Q: The target is D-ribose pyranase from Yersinia pseudotuberculosis serotype IB: MKKGVLLNADISAVISRLGHTDQIVIGDAGLPIPATTTRIDLALTRGVPGFLQVVDVVTQEMQVENAYLAEEIVKNNPQLHEALLVLLTQLEQRQENQIALRYISHEAFKEQTKQSRAVIRSGECSPFANIILGSGVTF

The starting binder is a nanobody, numbered sequentially like the target: EVQLLESGGGEVQPGGSLRLSCAASGFTVRDYLVSWYRQAPGKQREWVSTITRGGITKYAESVKGRFTISRDNAKNTLYLQMSSLRAEDTAVYYCAKPRVSGPMVPISDNYYWGQGTLVTVKP

Co-folded model of the target and the binder:
Amino acid sequence: MKKGVLLNADISAVISRLGHTDQIVIGDAGLPIPATTTRIDLALTRGVPGFLQVVDVVTQEMQVENAYLAEEIVKNNPQLHEALLVLLTQLEQRQENQIALRYISHEAFKEQTKQSRAVIRSGECSPFANIILGSGVTF
Amino acid sequence: EVQLLESGGGEVQPGGSLRLSCAASGFTVRDYLVSWYRQAPGKQREWVSTITRGGITKYAESVKGRFTISRDNAKNTLYLQMSSLRAEDTAVYYCAKPRVSGPMVPISDNYYWGQGTLVTVKP
Repeated sequence: MKKGVLLNADISAVISRLGHTDQIVIGDAGLPIPATTTRIDLALTRGVPGFLQVVDVVTQEMQVENAYLAEEIVKNNPQLHEALLVLLTQLEQRQENQIALRYISHEAFKEQTKQSRAVIRSGECSPFANIILGSGVTF
Repeated sequence: EVQLLESGGGEVQPGGSLRLSCAASGFTVRDYLVSWYRQAPGKQREWVSTITRGGITKYAESVKGRFTISRDNAKNTLYLQMSSLRAEDTAVYYCAKPRVSGPMVPISDNYYWGQGTLVTVKP
């Protein structure tokens, strides 16, 4: 079996194919998933798996150089927003890099999702719990 | 206007202790994530510790077990209790609060920053 924490075969395959600047999306249960992207649906039931759990596990295997959040998360989901900032800060320490972050409108977020290699759907039912992760290099 | 004012820095011998303070105005420290960062000469600013609005605390591996972040909501003040100080802890220490910005910038560049307070751990 795999030795790392990421066991999911479909996610592992996507991460293994990422080039520099390729993007993936991790989203809540309600995020529209474009027909042009690979859908990886992890949602079992409300809140399972949680958004932050999925981000944490995926970023164990993915080198992250940048990220995008919807502006609306700040006021509409402040506790999850803060937990996500902590997670990304800890990821910077683990990666020994700086992660660039941009807040964009939710409409711009949905448009940019069309260009991602995959959208990973969580069971998260809180609002605007979505992130676009941009792939970096380890060298 | 968001303002952050650090104090409590100084010179200390190895193994010593200091408590840093960050007086906040323009926002309520209880309602936001607030953090400590530090910058040693010639190095990039690095994350030290964070406290969330819910009171969850997190630490960089290099300071875990030696530093404690806390806040006094009545005084609107953030604290960093530092103990077992080492030469490598010598830096200017900053408190910081996140802000939303439009440009793509590093996470820490999206923060409001204080002026910093110098901590020197003597050899």

A: Every structure and change in binding here is computed, not measured.

Q: Do the binder mutations L33→R, V100→E, S101→I and G102→E hurt or help?

A: They hurt predicted binding badly. Originally, CDR1's L33 contacts target E82, while in CDR3, V100 rests against target V74 and Y103, S101 grazes Y103, and G102's backbone hydrogen-bonds to target R102. The mutant has no reliable pose, perhaps because charges replace hydrophobic contacts.

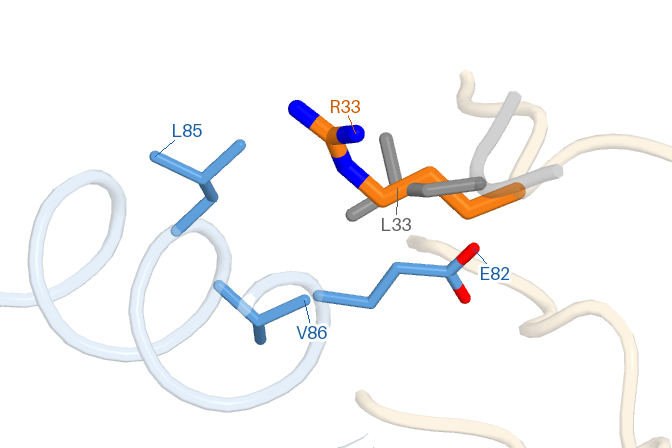
L33→R near target E82, L85 and V86, with the old side chain gray, the new orange and target residues blue. Throughout, dashed lines are the polar contacts of just the one model drawn; only those that persist from model to model count as bonds in the text.

Q: How do K58→H, G102→S and N110→K affect the thermodynamic favourability of binding?

A: It is predicted to fall steeply. Beforehand, CDR2's K58 touches target V86, and CDR3's G102 and N110 meet target R102 and, faintly, Y103. No dependable complex emerges to explain the fall.

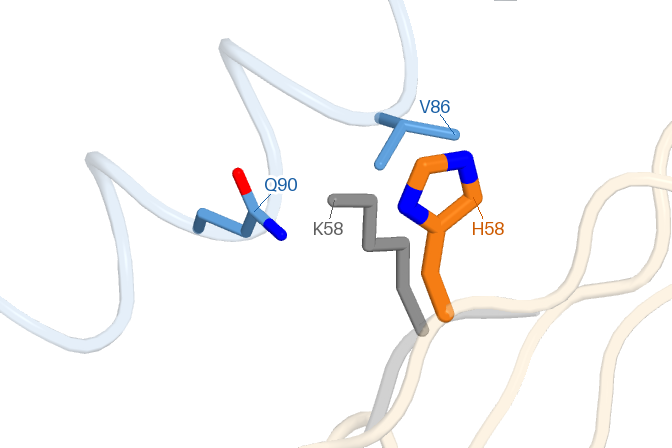
K58→H beside target V86 and Q90.

Q: I'm tempted to drop the mutant with K58→H, P98→F, P103→E and V105→G. Would I miss a better binder?

A: Yes, it is predicted to bind better and becomes the working design. In CDR3, P98 touches only target L85, whereas F98 also reaches H81 and Y103, so its ring plausibly fills space between helix and strand. The other mutated positions keep their contacts, including the backbone hydrogen bond from 105 to target L101.

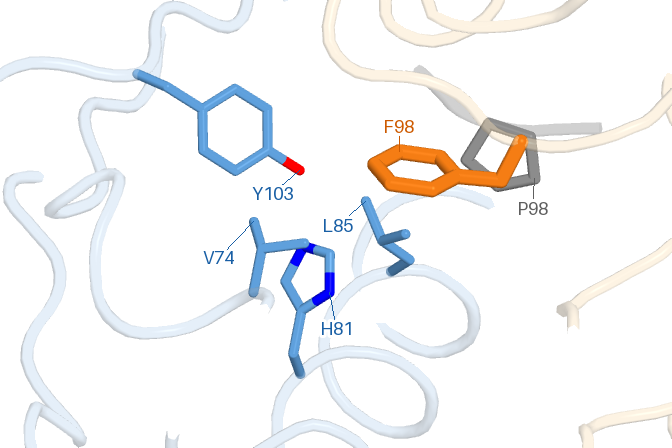
P98→F among target V74, H81, L85 and Y103.

Q: Do T52→R, F98→M, P106→T and I107→N make it a better binder?

A: No, predicted binding is about the same, in a shifted pose. In CDR3, N107 loses isoleucine's hold on target L88, E92, I99 and L101, T106 leaves target Q98, and M98 trades target H81 and Y103 for L101. New contacts, including CDR2's R52 against target A83, may compensate.

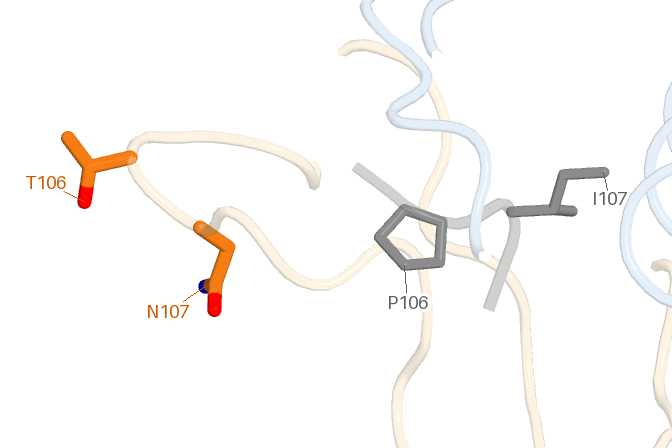
I107→N and P106→T, with the old binder laid onto the new pose.

Q: Does the mutant with V34→M, G102→S and N110→K retain, exceed or fall short of the working design's binding?

A: It retains it, by prediction. Binder S102 and K110 turn glancing contacts into hydrogen bonds to target R102 and L101, while CDR1's position 34 stays off the interface. Losses at binder L33 and T50 may offset this.

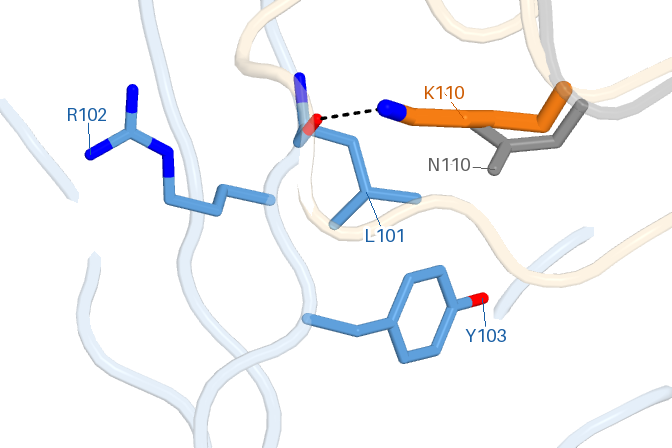
N110→K beside target L101, R102 and Y103.

Q: Do L33→H, T52→H, E103→F and G105→F compromise binding?

A: Yes, severely in the prediction. In the working design, L33 and T52 lean on target E82, while E103 and G105 lie by target L101. Bulky rings might crowd both sites, but there is no trustworthy pose to confirm it.

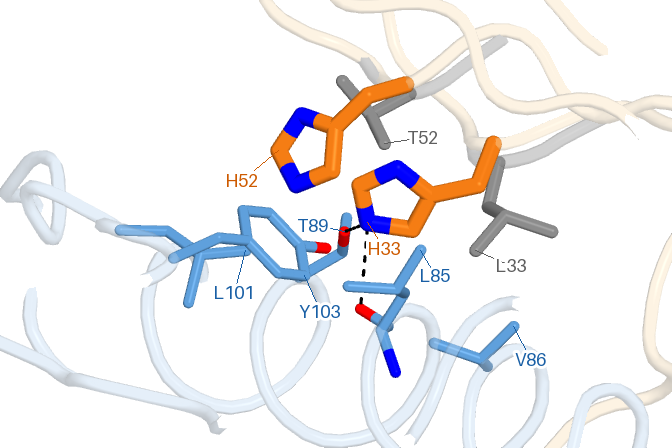
L33→H and T52→H, with the old binder laid onto the new pose and target L85, V86 and Y103 drawn.

Q: Do R53→N, H58→N and G105→V help or hurt?

A: They hurt modelled binding greatly. CDR2's R53 loses its salt bridge to target E82, while binder positions 58 and 105 keep their contacts with target V86 and L101. That leaves the size of the drop poorly explained, and nothing isolates the bridge as its cause.

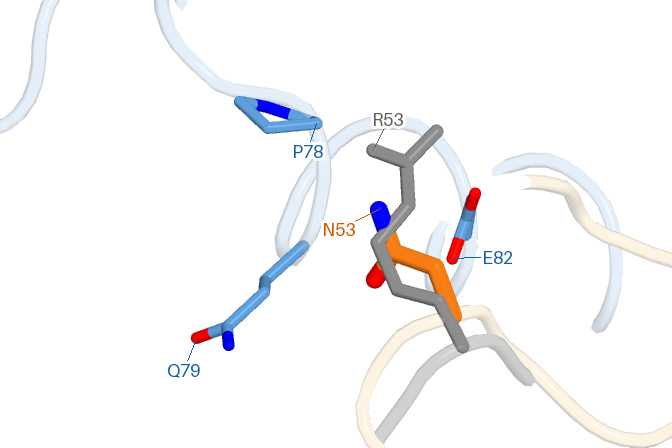
R53→N near target P78, Q79 and E82.

Q: What happens to the favourability of binding with R53→N, F98→W and M104→T?

A: It is computed to drop sharply. CDR3's M104 spreads across target N66, Y68, A100, L101 and R102, whereas the short threonine reaches only R102, probably leaving that strand surface uncovered. The salt bridge also goes, and binder W98 swaps target H81 and Y103 for L101.

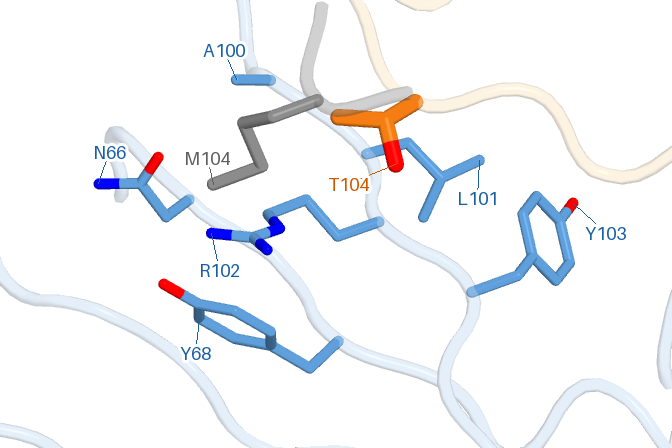
M104→T by target N66, Y68, A100 and R102.

Q: Would skipping V29→I, L33→M, H58→E and G105→V mean missing a better binder?

A: No, this mutant is expected to bind about the same. Binder M33, hydrophobic like leucine, still lies against target E82 and L85. Binder E58 and V105 preserve the contacts with target V86 and L101, and CDR1's position 29 stays clear of the target.

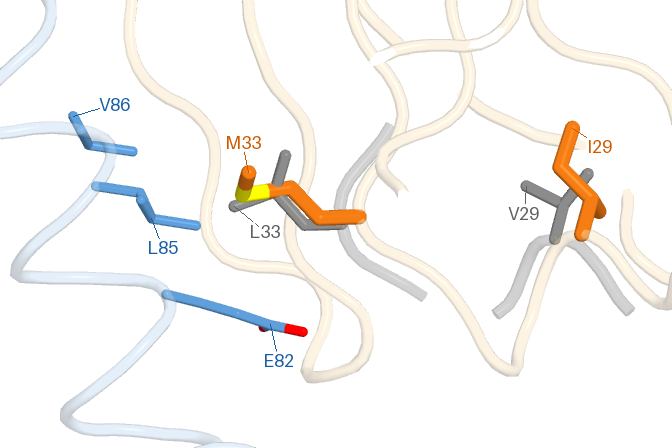
L33→M and V29→I, with target E82, L85 and V86.

Q: Do R53→S, S108→R and N110→K make a better binder?

A: Yes, slightly better by prediction, and this becomes the working design. Binder S53 replaces the salt bridge to target E82 with a hydrogen bond, so the bridge appears dispensable. In CDR3, R108 reaches target Q98, where serine has no steady contact, and K110 hydrogen-bonds to target L101's backbone. The credit cannot be divided.

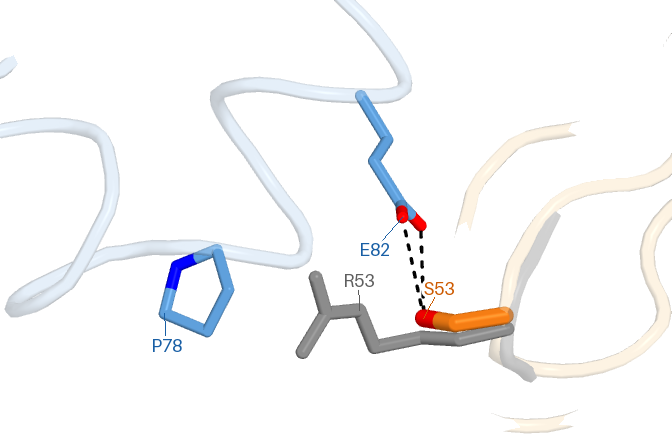
R53→S near target P78 and E82.

Q: With S53→R, G102→S, G105→L and P106→S, does binding match, exceed or fall short of the working design's?

A: It is predicted to fall short. Binder R53 returns without its salt bridge, and S106 only brushes target Q98, where proline sits closely. Binder S102 and L105 keep their backbone bonds, but I107 loses target L88, suggesting a less well seated loop.

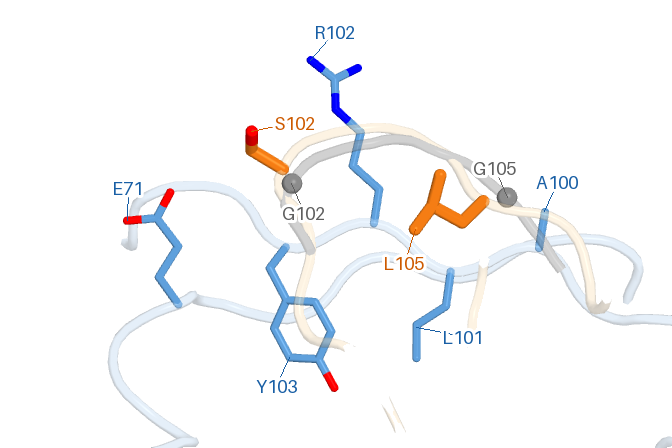
G105→L and G102→S along target A100, L101, R102 and Y103.

Q: Do R30→G, G54→A and G102→S compromise binding?

A: No, computed binding roughly matches the working design's. CDR1's position 30 has no steady contact either way, CDR2's A54 merely skims target Q79 as well as E82, and binder S102 keeps glycine's backbone bond to target R102.

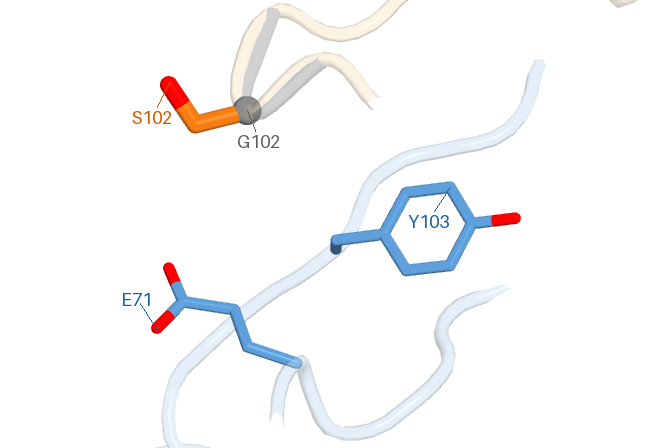
G102→S near target E71 and Y103.

Q: Do D31→K, L33→K and M104→I hurt or help?

A: They are predicted to hurt. The CDR1 lysines keep their predecessors' contacts around target E82, but binder I104 loses target N66, Y68 and L101. Branched isoleucine seems to lack methionine's reach, despite being hydrophobic.

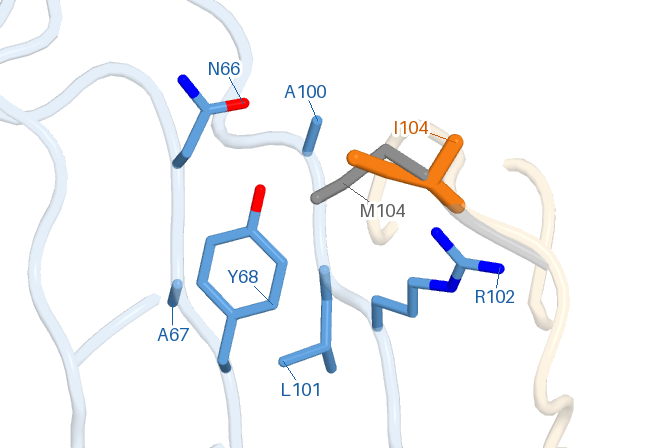
M104→I by target N66, Y68, A100 and L101.

Q: How is the favourability of binding affected by R30→G, Y32→N and G102→S?

A: It rises slightly in the prediction, making this the working design. The contacts don't explain why: binder position 30 stays off the target, CDR1's 32 still grazes target E82, and 102 keeps its bond to target R102.

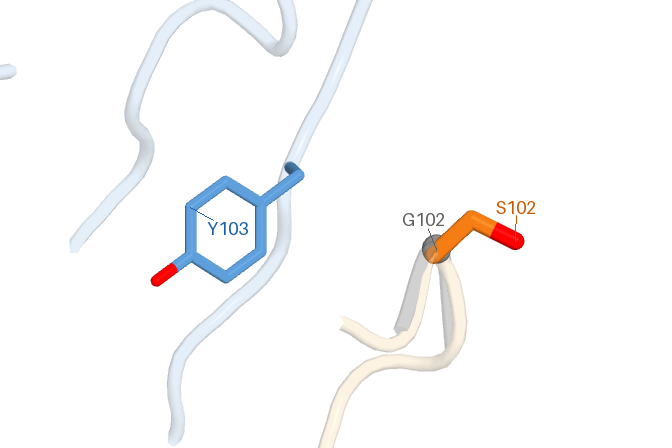
G102→S beside target Y103.

Q: If I leave out the mutant with L33→N, S102→L, M104→Q and I107→M, do I miss a better binder?

A: No, drop it; predicted binding declines steeply. Binder N33 loses target L85, M107 loses its packing against target I99, and L102 keeps its backbone bond. Binder Q104 hydrogen-bonds to target N66 and Y68 but leaves L101. New polar bonds may not repay the lost hydrophobic contact.

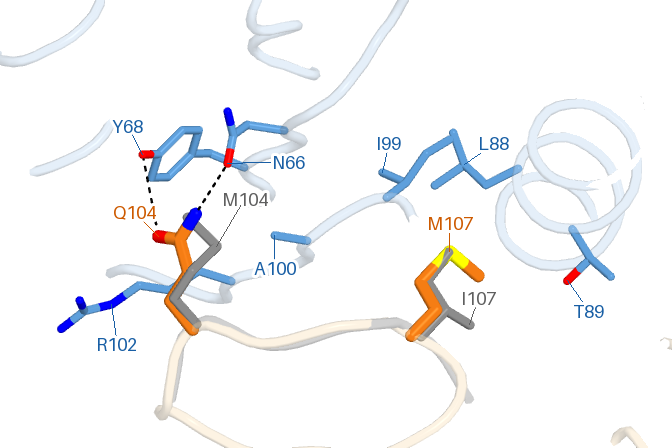
M104→Q and I107→M among target N66, Y68, L88 and I99.

Q: Do N32→Y, L33→R, P106→N and K110→Y make it a better binder?

A: No, a far worse one by prediction. Binder R33 and N106 add hydrogen bonds to target E82 and Q98, and Y32 stays peripheral. However, binder S53 loses its bonds to E82, and Y110 touches target Y103 while F98 loses it. The larger side chains may displace useful neighbours.

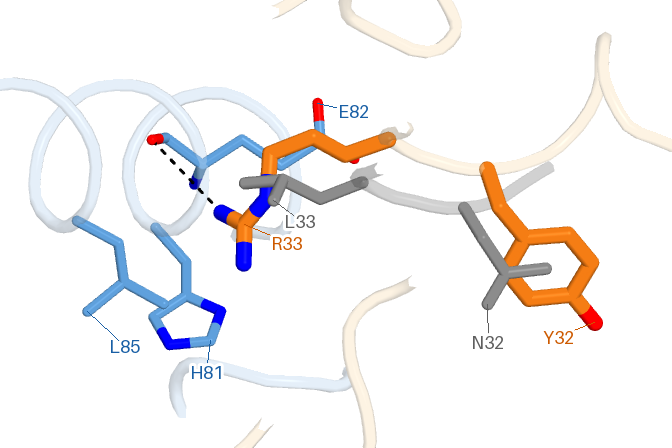
L33→R and N32→Y near target H81, E82 and L85.

Q: Which design ranks best overall?

A: The working design carrying R30→G, Y32→N, R53→S, K58→H, P98→F, G102→S, P103→E, V105→G, S108→R and N110→K. Its modelled interface is confident, and it is predicted to bind far better than the start: EVQLLESGGGEVQPGGSLRLSCAASGFTVGDNLVSWYRQAPGKQREWVSTITSGGITHYAESVKGRFTISRDNAKNTLYLQMSSLRAEDTAVYYCAKFRVSSEMGPIRDKYYWGQGTLVTVKP

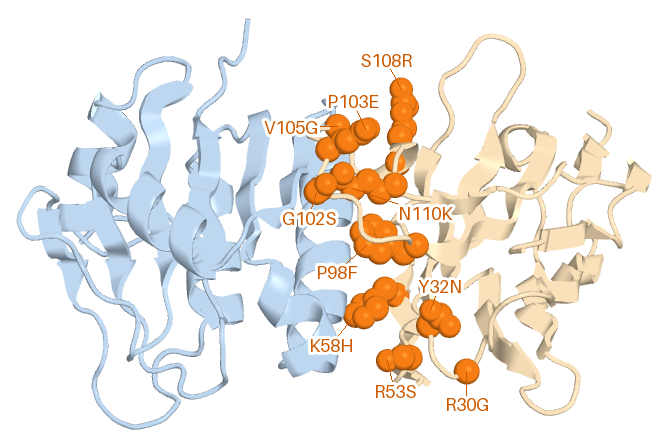
The whole final complex, target pale blue and binder pale orange, with side chains that differ from the start as orange spheres.

Q: What does this target want from a binder?

A: The predictions favour a CDR3 that bonds backbone to backbone with target I99 and L101 and covers the nearby surface with hydrophobic side chains. That means phenylalanine at 98 against target L85 and Y103, valine at 100 against target V74, long, flexible methionine at 104 across the strands, and isoleucine at 107 by target L88. Binder P106 and R108 meet target Q98, and K110 bonds to target L101.

Along the target's helix, they favour leucine or methionine at binder position 33 and serine at 53 bonding to target E82. Binder T50 and H58 cover target V86, and framework W47 covers target T89, Q90 and Q93.

They disfavour charged or polar residues at binder position 33, asparagine at 53, and threonine, isoleucine or glutamine at 104. Since the mutations always come in groups, each preference is an inference.